The target is a MORN repeat-containing protein from Marseilleviridae.

Target sequence: MQKYLGTKEKFIFLSCIDTKDYEEEKARMAQQKHETFPEGKRVYFVLPNGDFHGKVSCFWLDGTKSSECIFVDGKKHGLEKTWDNRGQLLSETNWRRGKKHGQEIFWRDSRIKSFGHWKDGKKHGEHVHIFFELAIQKIFYDEGKVLKEIIL

Starting nanobody (VHH), numbered sequentially along the chain: QVQLVESGGGLVQAGDSLRVSCAGSGFFSNMDFYGWFRQAPGKEREFVASITKRGNTNYADSVRGRFTISRDNAESMMYLQMNSLKPEDTAVYYCAAADLERADTYPGDPGIYWGQGTQVTVSS

Modelled complex:
Amino acid sequence: MQKYLGTKEKFIFLSCIDTKDYEEEKARMAQQKHETFPEGKRVYFVLPNGDFHGKVSCFWLDGTKSSECIFVDGKKHGLEKTWDNRGQLLSETNWRRGKKHGQEIFWRDSRIKSFGHWKDGKKHGEHVHIFFELAIQKIFYDEGKVLKEIIL
Amino acid sequence: QVQLVESGGGLVQAGDSLRVSCAGSGFFSNMDFYGWFRQAPGKEREFVASITKRGNTNYADSVRGRFTISRDNAESMMYLQMNSLKPEDTAVYYCAAADLERADTYPGDPGIYWGQGTQVTVSS
């Protein structure tokens, strides 16, 4: 079970148009809930069966948002964002039915730290890491397999 | 927890050779990126050399052909062999390593580890 970082919280689209009517009906069935922890709080929606369905938002103690993600039938689906306790964006990750799918960007001090692409939970295409603007590593993947690596 | 400790710095004459070392603890031998950086007084920290877990290397133009980076994975060591040293190579030399899987798994964790540095002084 993945640990939601709203307890020690650390935690962050595109698609689903063909299921809009189903998703709207299911969203009406979901109940909003609040949880408070020593390090922050979480606001989320659950279906009668207990699955997360809808937006899950986590907050630092001072009330600023720490993470936001969409769940569909208990699985991450869409854009997930995370922030530090100063409100600076840390990550943007695209999910499809519980697997990373699409672009992922990691941030530091309002600058890109790294980015890459995912296909059904496996790294695919170019992944770039930037070490404080001093060195750049590029790794090219074919569905999880490293094809080549370039460092600049 | 990973800790990096540099050693081997010192005072040498222009034209001399010197090898600096980086000892790593924990999972140091299984990280993705290893590098040497340096900072001269009054200047910004700059890239010197890097080596990846796959063995690919890169060097700053100012040291290419004179410096060689290497790793001893069995001993959890990284080295920088510095030949034909010049006064402009005078700096504090830092080793660094990055665990990119950890950085990607934990967004608030940079996945980058730095040593505290070792002084290299090249007199004219």
């Amino acid at each position: 079970m993945q640990k939601y970082l709203g307890t020690k919280e650390k935690f962050i689209f595109l698609s689903c148009i063909d299921t809009k009517d189903y998703e709207e009906e299911k969203a009406r069935m979901a109940q909003q809930k609040h949880e408070t922890f020593p390090e922050g709080k979480r606001v989320y929606f659950v279906l009668p069966n207990g699955d997360f369905h809808g937006k899950v938002s986590c907050f630092w103690l001072d009330g600023t948002k720490s993470s936001e993600c969409i769940f569909v039938d208990g699985k991450k689906h869409g854009l997930e964002k995370t922030w530090d306790n100063r409100g600076q964006l840390l990550s943007e990750t695209n999910w499809r039915r519980g697997k990373k799918h699409g672009q992922e960007i990691f941030w530091r001090d309002s600058r890109i730290k790294s980015f890459g692409h995912w296909k059904d939970g496996k790294k695919h295409g170019e992944h770039v890491h930037i070490f404080f603007e001093l060195a750049i590593q590029k790794i090219f993947y074919d569905e999880g397999k490293v094809l080549k690596e370039i460092i600049l | 927890q990973v800790q990096l400790v540099e050693s081997g710095g010192g005072l040498v004459q222009a034209g001399d050779s010197l090898r600096v070392s980086c000892a790593g603890s924990g999972f140091f031998s299984n990280m993705d990126f290893y590098g040497w950086f340096r900072q001269a007084p009054g200047k910004e920290r700059e890239f010197v050399a890097s080596i990846t877990k796959r063995g690919n290397t890169n060097y700053a133009d100012s040291v290419r052909g004179r410096f060689t980076i290497s790793r001893d994975n069995a001993e959890s060591m990284m080295y920088l062999q510095m030949n034909s040293l010049k006064p402009e190579d005078t700096a504090v030399y830092y080793c660094a390593a990055a665990d990119l899987e950890r950085a990607d798994t934990y967004p608030g964790d940079p996945g980058i580890y730095w040593g505290q540095g070792t002084q290299v002084t090249v007199s004219s």

All structures and effects on binding described here were computed, and none was measured in an experiment.

## Variant 1: D32L and D109M

Combining D32L in the nanobody's CDR1 with D109M in CDR3 gave a large predicted loss. The aspartates had only grazed the target, D32 at Q137 and D109 at K113, yet the variant could not be placed reliably. Such light contacts do not explain the result, though trading charges for hydrophobic groups may have disturbed the loops.

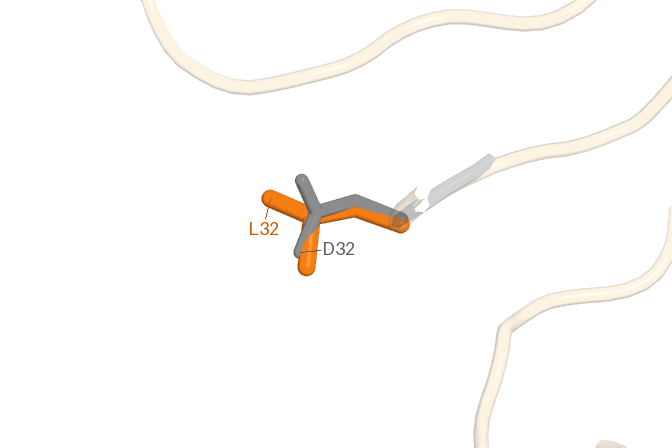
D32L is shown with the variant laid onto the parent's pose, the old side chain gray and the new one orange; target residues, blue in these close-ups, are too distant to appear. Each close-up shows one of several predicted models, with close polar atoms joined by dashes; a bond that most other predictions lack is treated as absent in the text.

## Variant 2: L100N and G108L

The CDR3 mutations L100N and G108L produced a predicted gain. L100 had rested against target H129 and F131; asparagine stayed against H129 and used its amide to hydrogen-bond to target Q137. L108 packed against target L90, which glycine had hardly reached. Either the polar match or the added hydrophobic contact could have helped, and both mutations entered the new parent.

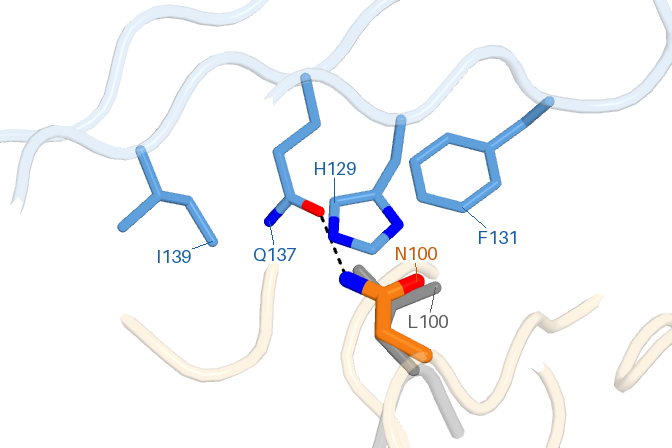
L100N is shown with target H129, F131, Q137 and I139.

## Variant 3: F33L and R54H

F33L in CDR1 and R54H in CDR2 together led to a large predicted loss, with no dependable binding pose. F33 had lain against target F131 and A135, while R54 contacted target V146 and formed a salt bridge with E149. Leucine lacks an aromatic face, and histidine is shorter than arginine and mostly uncharged, so either could have been responsible. The parent was kept.

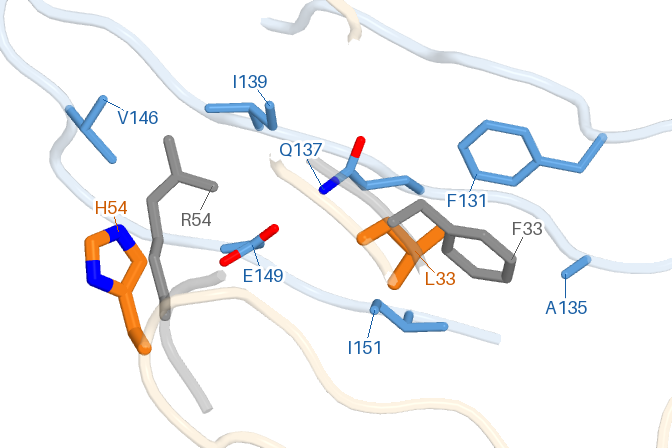
F33L and R54H are shown with target residues including F131, A135, V146 and E149.

## Variant 4: A103L, D104L and Y113K

A large predicted loss followed A103L, D104L and Y113K in CDR3, and the model found no convincing complex. Nanobody A103 had just brushed target K113, and nanobody Y113 had no stable contact. D104, however, had packed against target F106 and hydrogen-bonded to S114. A leucine side chain cannot make that bond, which is a plausible but unisolated cause.

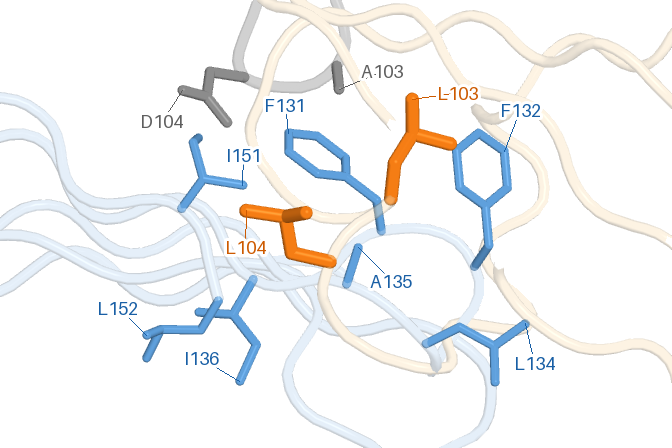
D104L and A103L are shown with the variant laid onto the parent's pose, near target residues including F131, F132, L134 and A135.

## Variant 5: T105Y

On its own, T105Y in CDR3 brought a predicted gain. Threonine had made no lasting contact, whereas tyrosine hydrogen-bonded to target K100 and E104 and packed against target E104 and F106. Its length, ring and hydroxyl appear well suited to a patch where charged residues sit beside an aromatic one. This variant became the parent.

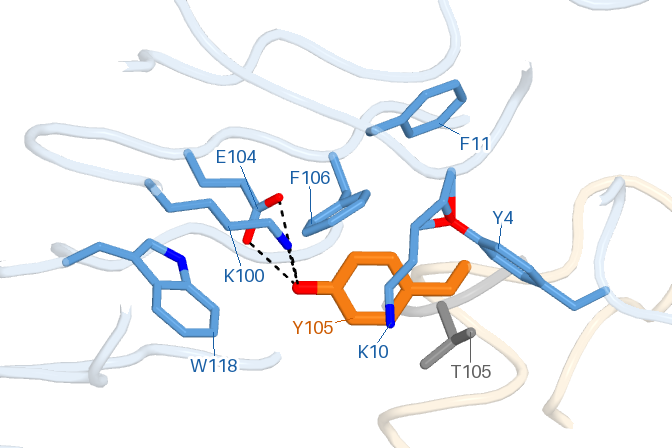
T105Y is shown with target residues including K100, E104, F106 and W118.

## Variant 6: S50T, R54A and N56F

Mutating CDR2 with S50T, R54A and N56F caused a large predicted loss and left the pose unresolved. S50 had been only marginally in touch with target I151, but R54 and N56 had both engaged target E149, by a salt bridge and a hydrogen bond respectively. Alanine and phenylalanine offer a carboxylate neither, so stripping away its partners was the likely problem.

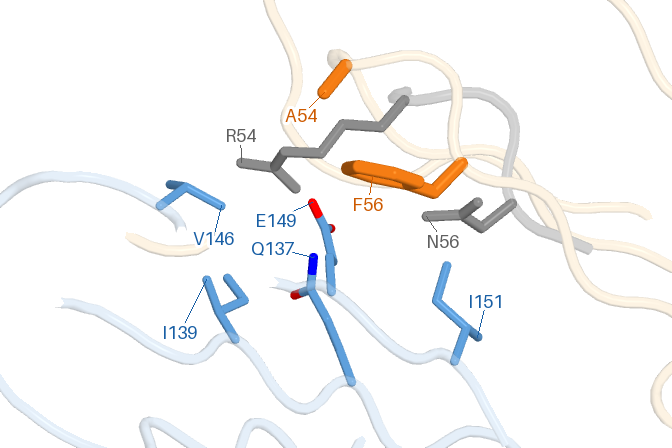
R54A and N56F are shown with target Q137, I139, V146, E149 and I151.

## Variant 7: N56H

With N56H alone in CDR2, predicted binding was essentially unchanged. Histidine hydrogen-bonded to target E149 just as asparagine had, suggesting that either donor can fill this role. The parent retained N56.

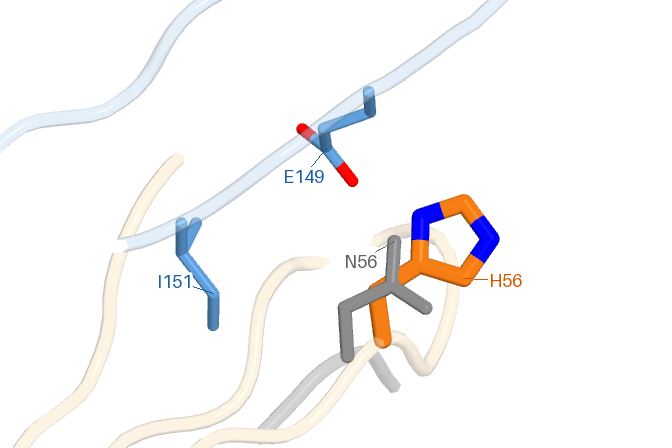
N56H is shown with target E149 and I151.

## Variant 8: I112F

The CDR3 mutation I112F was about neutral for predicted binding. Isoleucine had packed against F132 in a target loop, and phenylalanine preserved that contact while also reaching target R108. The larger side chain fitted, but its extra contact brought no clear benefit, and it was not adopted here.

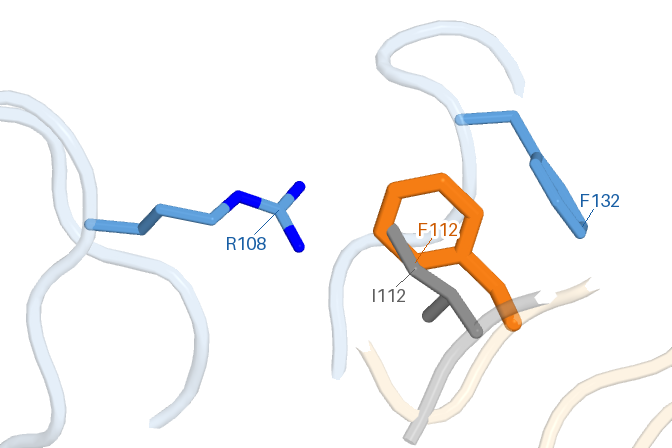
I112F is shown with target R108 and F132.

## Variant 9: T52F, N100D and Y106I

T52F in CDR2, with N100D and Y106I in CDR3, resulted in a large predicted loss and no trustworthy pose. T52 had hydrogen-bonded to target E149 and nestled against E149 and I151, where phenylalanine would add bulk and remove the hydroxyl. N100D put a negative charge in place of the amide bonded to target Q137. Nanobody Y106 had no persistent contact, but may have supported the loop. The effects could not be separated.

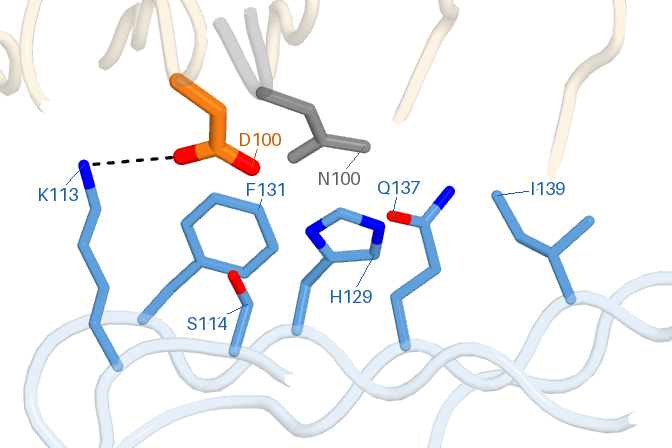
N100D is shown with target residues including H129, F131 and Q137.

## Variant 10: R54G and N100L

Pairing R54G with N100L gave a large predicted loss, and the variant lacked a reliable pose. Glycine cannot replace R54's salt bridge with target E149, nor leucine N100's hydrogen bond to target Q137. Since the starting nanobody had bound in the model with L100, suspicion falls more on R54G, although that is an inference.

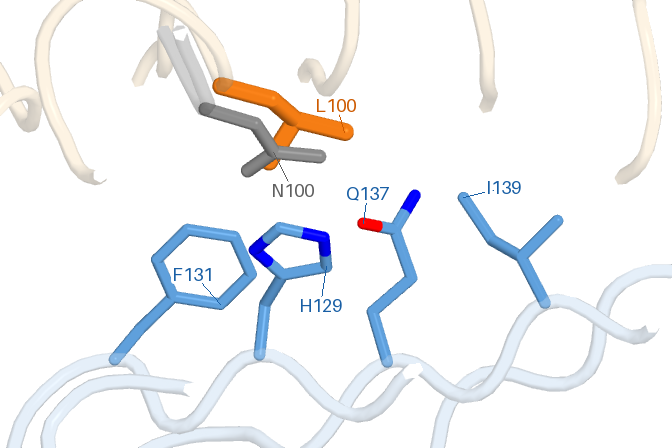
N100L is shown with target H129, F131, Q137 and I139.

## Variant 11: R54L, N56K and D104I

The outcome of R54L, N56K and D104I was a large predicted loss, without a credible complex. R54 and N56 had bonded to target E149, and D104 to target S114. Lysine kept a positive charge in CDR2, but that was not enough with hydrophobic side chains at both 54 and 104.

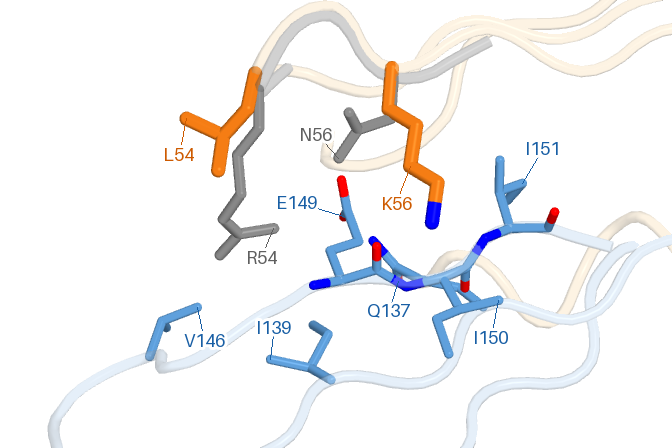
R54L and N56K are shown with the variant laid onto the parent's pose, near target residues including V146, E149 and I151.

## Variant 12: A103I, D104L and D109V

In CDR3, A103I, D104L and D109V produced a large predicted loss. A pose was obtained, but the contacts had shifted. A103's backbone hydrogen bond to target K113 gave way to one between I103 and target R108, and I103 packed against target I112 and F131. L104 still touched target F106, but exchanged the bond to S114 for a backbone bond to R108. Neither residue at 109 made a consistent contact. The added hydrophobic packing apparently could not make up for the displaced polar contacts and lost charges.

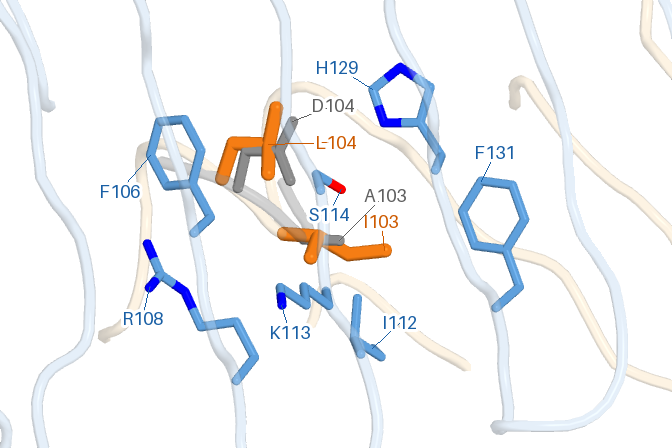
D104L and A103I are shown with target residues including F106, R108, K113, S114 and F131.

## Variant 13: D109S

D109S alone in CDR3 led to a predicted loss. Neither aspartate nor serine had a stable target contact, so the contacts offer no explanation. The negative charge may have helped at longer range, given the target's R108 and K113, or may have shaped the loop. D109 stayed.

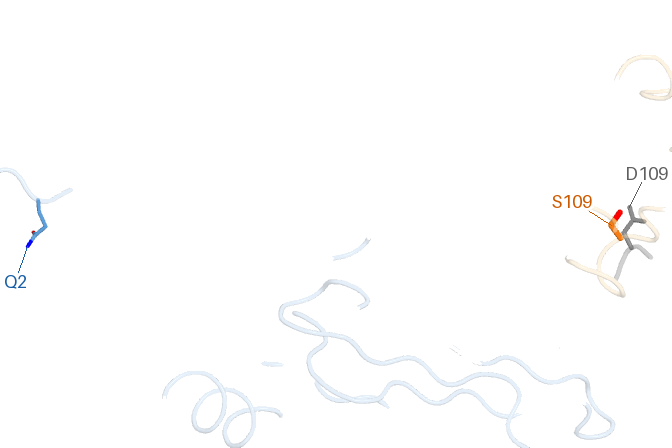
D109S is shown with target Q2.

## Variant 14: N56H, P110Q and I112F

A predicted gain came from N56H in CDR2 combined with P110Q and I112F in CDR3. H56 maintained the hydrogen bond to target E149, and F112 extended the packing from target F132 to K113 and F131. Neither proline nor glutamine at 110 held a contact, and Y105 stopped packing against target E104.

N56H and I112F had each been neutral alone. Removing the proline may have let CDR3 settle differently around F112, but P110Q was not tested separately, so the gain belongs to the combination. All three mutations were carried forward.

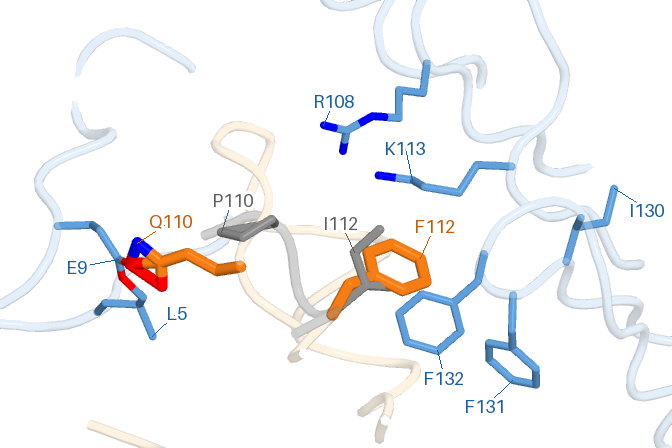
I112F and P110Q are shown with target residues including R108, K113, F131 and F132.

## Variant 15: R54G and N100L

Applied to the updated parent, R54G and N100L again caused a large predicted loss, with no well-defined pose. R54 had contacted target V146 and salt-bridged to E149, while N100 had packed against target H129 and F131 and hydrogen-bonded to Q137. The newly adopted mutations evidently did not compensate for replacing them.

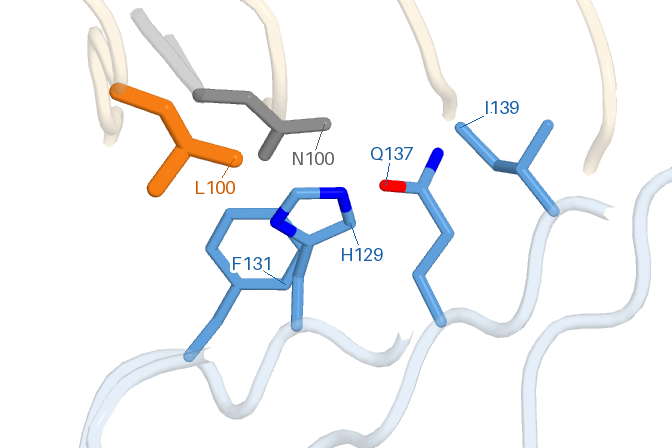
N100L is shown with target H129, F131, Q137 and I139.

## The best design and what the target favors

Variant 14 was the best overall. It carried N56H, L100N, T105Y, G108L, P110Q and I112F, with a confidently modelled interface and a large predicted gain over the start.

Final sequence: QVQLVESGGGLVQAGDSLRVSCAGSGFFSNMDFYGWFRQAPGKEREFVASITKRGHTNYADSVRGRFTISRDNAESMMYLQMNSLKPEDTAVYYCAAADNERADYYPLDQGFYWGQGTQVTVSS

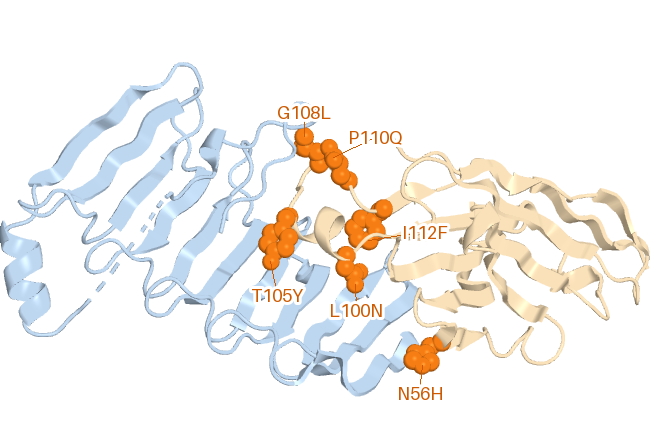
The final complex is shown with the target pale blue, the nanobody pale orange and the side chains that differ from the start as orange spheres.

The predictions favor aromatic and hydrophobic packing around target F131 and F132, supplied by nanobody F33, A96, A98 and F112 and by framework F37 and W114. Beside that core, they favor polar partners for target E149: a small hydroxyl-bearing residue at nanobody position 52, arginine at 54, and asparagine or histidine at 56. Every variant that replaced R54 had a large predicted loss, though each also carried other mutations.

In CDR3, the clearest single preference is tyrosine at 105, reaching target K100, E104 and F106. The models also favor asparagine at 100 for target Q137, alanine at 103 with its backbone bonded to target K113, and aspartate at 104 for target S114, although these were only varied in combinations. P107 covers target L90, which L108 also contacted when introduced. Aspartate is preferred at 109, where it formed a salt bridge with target R108 in the final model.

The predictions argue against replacing these charged and hydrogen-bonding side chains with hydrophobic ones, and against assuming that a residue without an obvious contact is free to change. They favor adding contacts from underused CDR3 positions while the existing polar pairs stay intact.